Q: The target is nucleoid-associated protein DDW98_15975, from Gammaproteobacteria.

Target sequence: MNSMAGPFDKLFEQARRLGDDMQRAAHDLANLEVTGEAGAGLIQVKLNGRREVNEVRIDPQLLRDQALLEDLLAGAMNDALRKLEKALGQKVTGMAGGFKMPGGFPGA

Starting nanobody: EVQLVESGGGLVQAGESLRLSCAASGSTSGIADMGWYRQPPGKQREGVAAILSNGLIAYAESVKGRFAISKANAKNTVYLQMNSLRPEDTAVYYCKVQQRGRDYWGQGTQVTVSS

Here is the predicted structure of the unmutated complex.
């Protein structure tokens, strides 16, 4: 009979699995990437799920117009942030609706 | 804050043309670009064309040579001439203005291209 000794072993196993699942979710968030843009693609900003900037791409035509570049960059950053918020919200909704975490570790 | 009114959508056959228009009203200072985005059925919204405040124009690769964006500055109105339409151009087309780092969207106009 395969037996995990005692009820405390099962509790520790559940806590370890929750910790592993949360670490895996955090790594999945790092792999989540959105691209904000402005000017129909003349500026692109890539953010990951940890809210880190992975890449900024600026079309060279904008380098001659500092004020326009600054306006479009703000727009691209805001677009990226909105897309990330949507992507994160959909991921959380999926966890709540279809991928609920097993067994409540406190604070979930 | 700017307000946008789009028009010109409809149902056409492949190979035909449509012209979309978008009039911006209200406070129009600080506009960095005006342009068009589209959302095909079941897909994410994608950029189509934009005209920047300094006159630069950008097009998505899929529409280059077929679509032309222009602007009537006196009316703060942008136009999208869509020639040689294909069924894959079917989408809701949205006018978008970026003003002071914020995007403002029209309500969208349906373009349907039948084969």
């Amino acid at each position: 009979m395969n037996s995990m000794a005692g009820p405390f072993d099962k509790l520790f196993e559940q806590a370890r699995r929750l910790g592993d699942d949360m670490q895996r979710a955090a790594h999945d968030l790092a792999n989540l990437e959105v691209t904000g843009e402005a000017g129909a693609g003349l500026i692109q900003v890539k953010l990951n799920g940890r809210r880190e900037v992975n890449e900024v791409r600026i079309d060279p035509q904008l380098l001659r117009d500092q004020a326009l570049l600054e306006d479009l960059l703000a727009g691209a950053m805001n677009d990226a942030l909105r897309k990330l918020e949507k992507a994160l919200g959909q991921k959380v909704t999926g966890m709540a609706g279809g991928f609920k975490m097993p067994g409540g570790f406190p604070g979930a | 804050e700017v307000q946008l009114v789009e028009s010109g959508g409809g149902l056409v056959q492949a190979g035909e043309s449509l012209r979309l228009s978008c009039a911006a009203s209200g406070s129009t200072s600080g506009i960095a670009d005006m342009g068009w985005y589209r959302q095909p059925p079941g897909k994410q919204r994608e950029g189509v064309a934009a005209i920047l405040s300094n006159g630069l124009i950008a097009y998505a690769e899929s529409v280059k040579g077929r679509f032309a964006i222009s602007k009537a500055n006196a009316k703060n109105t942008v136009y999208l001439q869509m020639n040689s339409l294909r069924p894959e151009d079917t989408a809701v087309y949205y006018c978008k203005v970026q003003q002071r780092g914020r995007d403002y969207w029209g309500q969208g106009t349906q373009v349907t291209v039948s084969s």

A: All structures and binding outcomes here are predictions, with no measurements behind them.

Q: The first round is Asp33Met + Gln98Trp. The binder's Asp33 in CDR1 and Gln98 in CDR3 hydrogen-bond to the target backbone at Gly39 and Asp71 respectively, and both touch target Leu72. What happens?

A: Predicted affinity falls sharply, and no reliable binding pose emerges. Trading those bonds for bulk may be responsible, but neither substitution can be singled out.

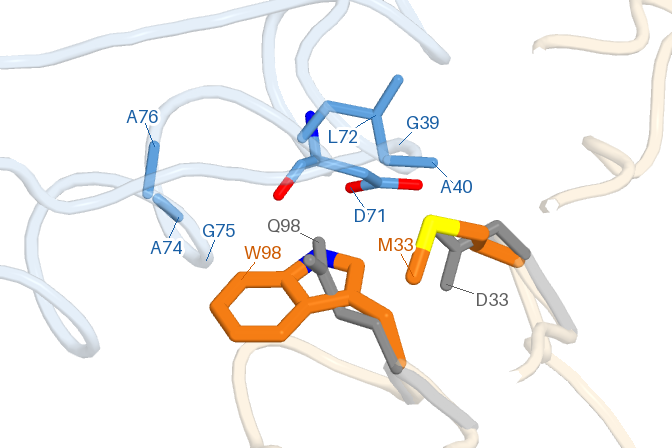
Asp33Met + Gln98Trp is overlaid on the earlier pose near target Gly39, Asp71 and Leu72, with old side chains gray, new ones orange and target residues blue. These views use one predicted model apiece and draw its polar contacts as dashes; some don't hold up in repeat predictions, and the text doesn't count them.

Q: What about Asp33Asn + Leu52Ile? This alters the same contact with target Gly39, along with a CDR2 leucine resting against target Leu68 and Leu72.

A: The pair scores far below the starting design, and its placement is uncertain. Both substitutions preserve size, so charge or branching may matter.

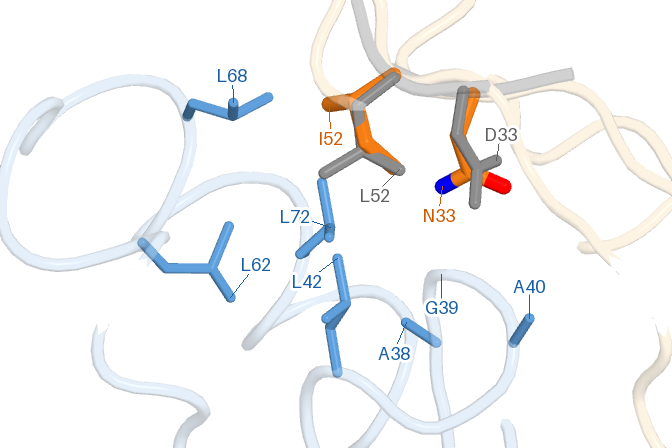
Asp33Asn + Leu52Ile is shown with target Gly39, Leu68 and Leu72.

Q: Next is Ala58Phe + Asp103Trp. Ala58 in CDR2 touches target Leu42, while Asp103 in CDR3 forms a salt bridge with target Arg82, close to the like-charged Asp79.

A: This variant is predicted to bind much more weakly and has no dependable pose. Crowding or loss of the salt bridge could outweigh any relief from charge repulsion.

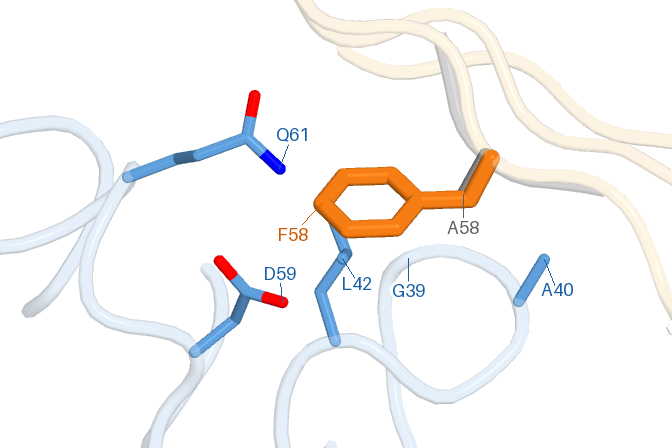
Ala58Phe is overlaid on the earlier pose near target Leu42 and Gln61.

Q: And Ala58Met alone, at that contact with target Leu42?

A: Predicted affinity is again far lower. The contacts cannot be assigned, but the result suggests little room for a long side chain.

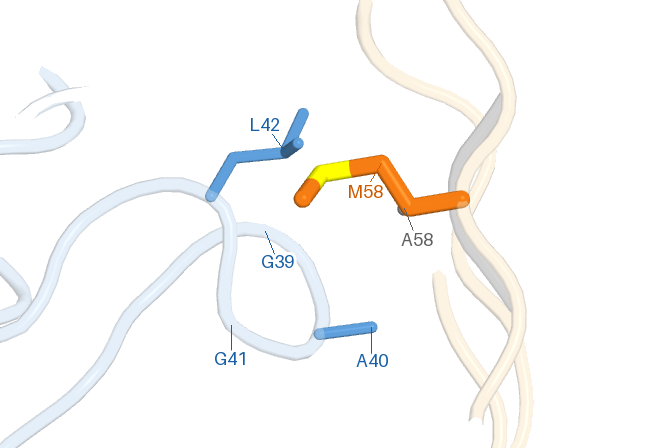
Ala58Met is overlaid on the earlier pose near target Gly41 and Leu42.

Q: Gln98Asn shortens the side chain that meets target Asp71 and Leu72. How does it fare?

A: It scores about level, so the starting design remains the incumbent. Asn98 keeps the backbone bond and the packing, which probably explains the tie. Elsewhere, binder Ala32 gains contact with target Asp71, while binder Asn54 loses its hydrogen bond to target Asp65.

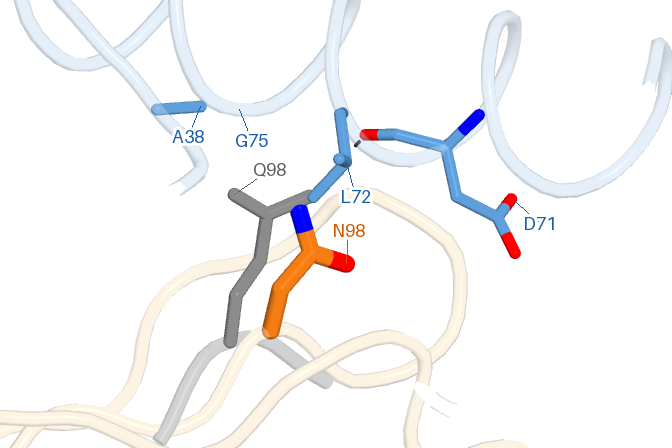
Gln98Asn is shown with target Asp71, Leu72 and Gly75.

Q: What if Gln98His puts a ring in place of that same amide?

A: That is expected to reduce affinity greatly, and no clear pose results. A rigid polar ring may be unable to reproduce the amide's bonding geometry.

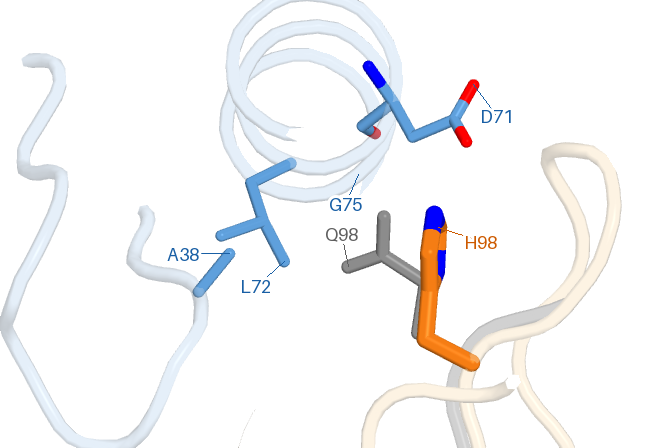
Gln98His is overlaid on the earlier pose near target Asp71 and Leu72.

Q: Ala50 in CDR2 lies against the target's loop at Gly39 and Ala40. What does Ala50Phe do?

A: Predicted affinity falls steeply, leaving the binder's position unresolved. The loop probably approaches too closely to admit a phenyl ring.

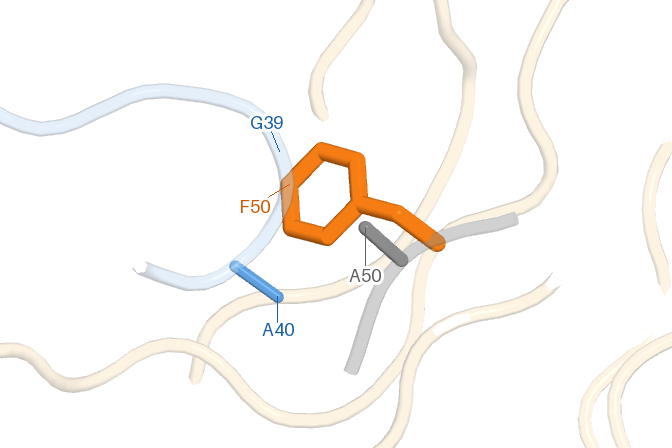
Ala50Phe is shown with target Gly39 and Ala40.

Q: Asn54 in CDR2 hydrogen-bonds to target Asp65 and touches Leu68. How about Asn54Phe?

A: It scores far below the incumbent, without a trustworthy pose. Phenylalanine's side chain cannot donate that hydrogen bond, which may make it a poor neighbour for the carboxylate.

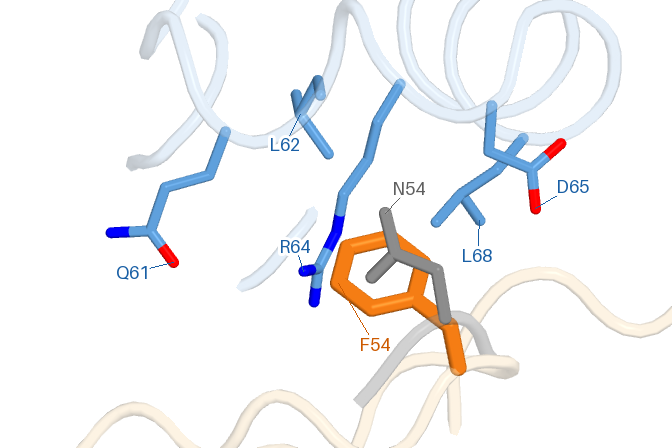
Asn54Phe is shown with target Asp65 and Leu68.

Q: And Asn54Trp, replacing the same partner of target Asp65?

A: Predicted affinity is much lower here too, and the contacts are uncertain. Tryptophan has a donor, but its large ring probably cannot present it as asparagine does.

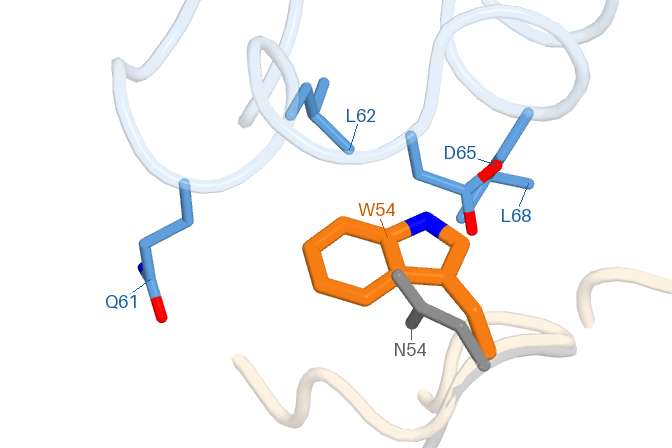
Asn54Trp is overlaid on the earlier pose near target Asp65 and Leu68.

Q: The next round is Asp33Ser + Leu56Ile. Binder Asp33 meets target Gly39 and Leu72, and Leu56 in CDR2 rests on target Gln61.

A: Predicted affinity rises, making this the incumbent. Ser33 only grazes its target neighbours, and Ile56 keeps the Gln61 contact. Binder Lys96 gains a salt bridge to target Glu37, while target Asp71 gains packing from binder Ala32 and a hydrogen bond from the backbone of binder Gly101. A smaller, neutral residue may let this acidic surface settle closer, though this round does not separate the substitutions.

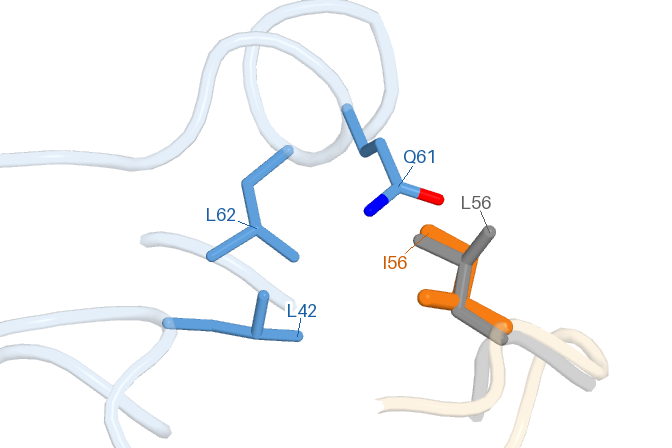
Leu56Ile is shown with target Leu42, Gln61 and Leu62.

Q: On that design, what does Gln98Leu do to the position bonded to target Asp71's backbone and touching Leu72?

A: It is predicted to bind more tightly and is carried forward. Leu98 lies against target Leu72 and Gly75. Nonpolar packing on this helix apparently outweighs losing the hydrogen bonds from binder Gln98 and Gly101 to target Asp71.

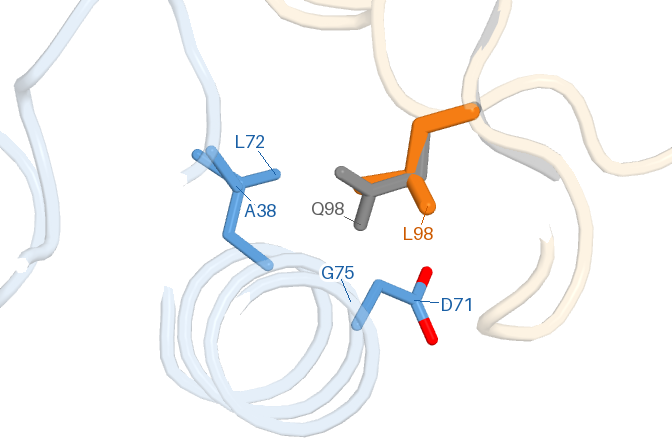
Gln98Leu is shown with target Asp71, Leu72 and Gly75.

Q: What about Ala50Pro + Leu52Ile? Binder Ala50 touches target Gly39 and Ala40, and binder Leu52 now meets target Leu42, Leu68 and Leu72.

A: The pair scores far below the incumbent. Pro50 just brushes target Ala40, and Ile52 leaves the leucines for target Gly39. The framework's Tyr37 loses its hydrogen bond and packing with target Glu37, and binder Asn54 loses its bond to target Asp65. Either substitution could be distorting the fit of CDR2.

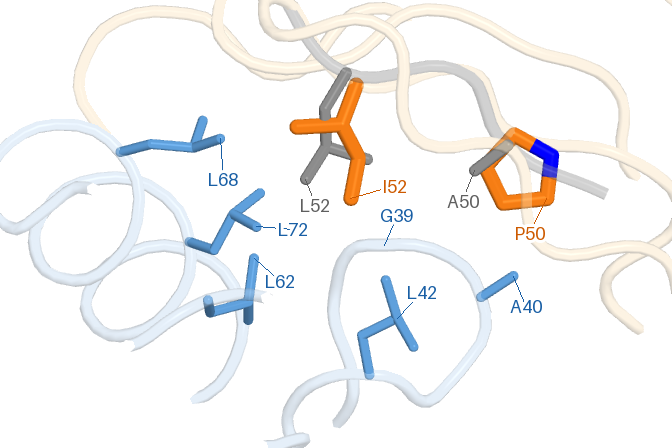
Ala50Pro + Leu52Ile is shown with target Gly39, Ala40, Leu42, Leu68 and Leu72.

Q: Ile56Leu restores the original residue at the contact with target Gln61. Does it matter?

A: Predicted affinity is essentially unchanged, and Ile56 stays. Leucine makes the same contact, suggesting that Asp33Ser supplies most of the earlier pair's gain.

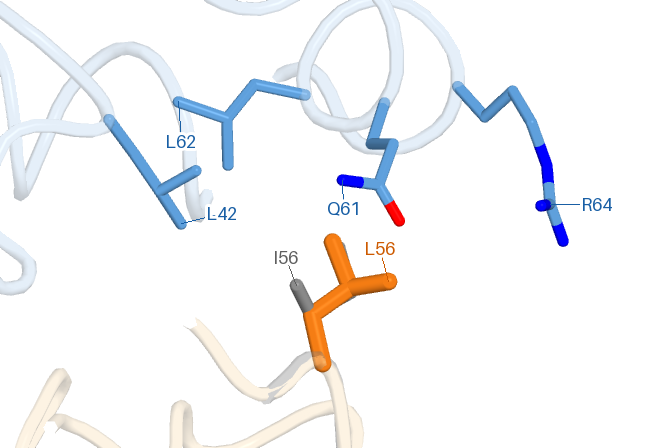
Ile56Leu is shown with target Leu42, Gln61 and Leu62.

Q: How does Leu98His fare, where leucine lies against target Leu72 and Gly75?

A: It is predicted to bind far more weakly. His98 touches the same residues, although binder Ala32 loses contact with target Asp71. The contacts hardly explain so large a drop, but burying a polar ring may be costly.

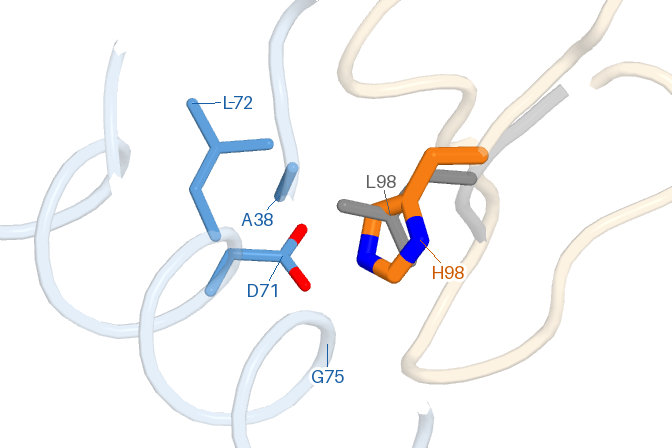
Leu98His is shown with target Asp71, Leu72 and Gly75.

Q: And Leu98Tyr, at that same patch of target helix?

A: Predicted affinity falls a long way, with no convincing pose. Tyrosine is probably too large for the space leucine fills.

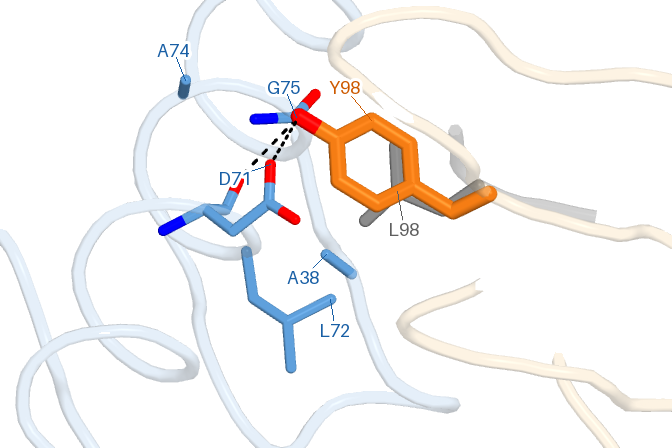
Leu98Tyr is overlaid on the earlier pose near target Leu72 and Gly75.

Q: Ala32 in CDR1 touches target Asp71. What does Ala32Trp do?

A: It is expected to reduce affinity substantially. Trp32 still touches that aspartate, so the contacts leave the result unexplained, though bulk is a plausible cause.

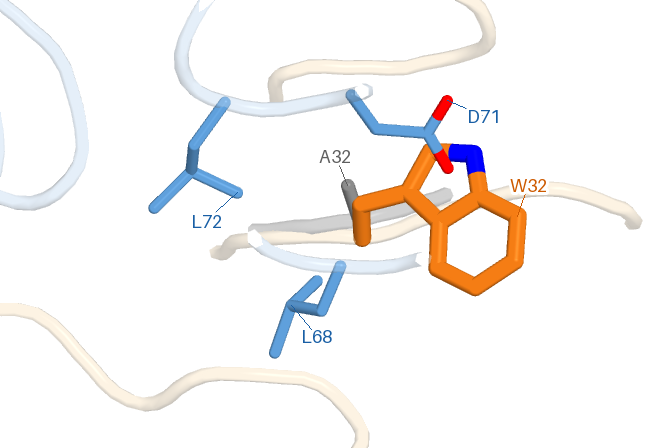
Ala32Trp is shown with target Leu68, Asp71 and Leu72.

Q: Which design comes out best overall?

A: Asp33Ser + Leu56Ile + Gln98Leu, which scores above the start and has a moderately confident predicted interface.

Final sequence: EVQLVESGGGLVQAGESLRLSCAASGSTSGIASMGWYRQPPGKQREGVAAILSNGIIAYAESVKGRFAISKANAKNTVYLQMNSLRPEDTAVYYCKVLQRGRDYWGQGTQVTVSS

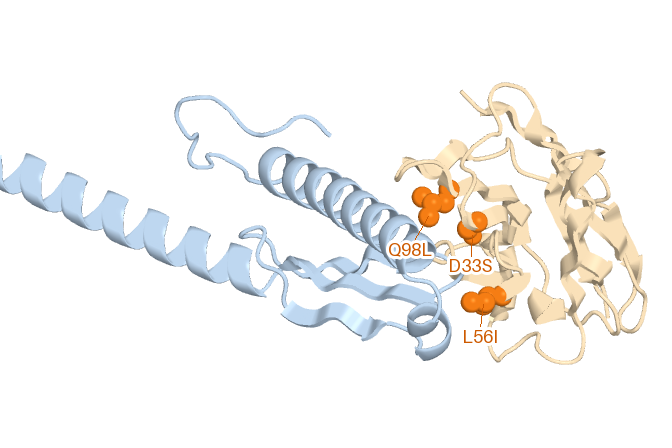
The final complex shows the target in pale blue and the binder in pale orange, with binder Ser33, Ile56 and Leu98 as orange spheres.

Q: What does this target want from a binder?

A: The predictions favor a close, aliphatic fit, with binder Leu52 against target Leu42, Leu68 and Leu72, and binder Leu98 against target Leu72 and Gly75. They favor alanine at binder positions 32, 50 and 58, probably serine at 33, and either leucine or isoleucine at 56.

Around that core, the favored design keeps polar links from binder to target: Tyr37 to Glu37 and the Ala40 backbone, Asn54 to Asp65, the Gly101 backbone to Asn78, and Asp103 to Arg82.

The predictions argue against bulky replacements for those binder alanines and against aromatic rings at 54 or 98. Methionine or asparagine at 33, proline at 50, isoleucine at 52 and tryptophan at 103 also merit caution, though each appears only alongside another substitution.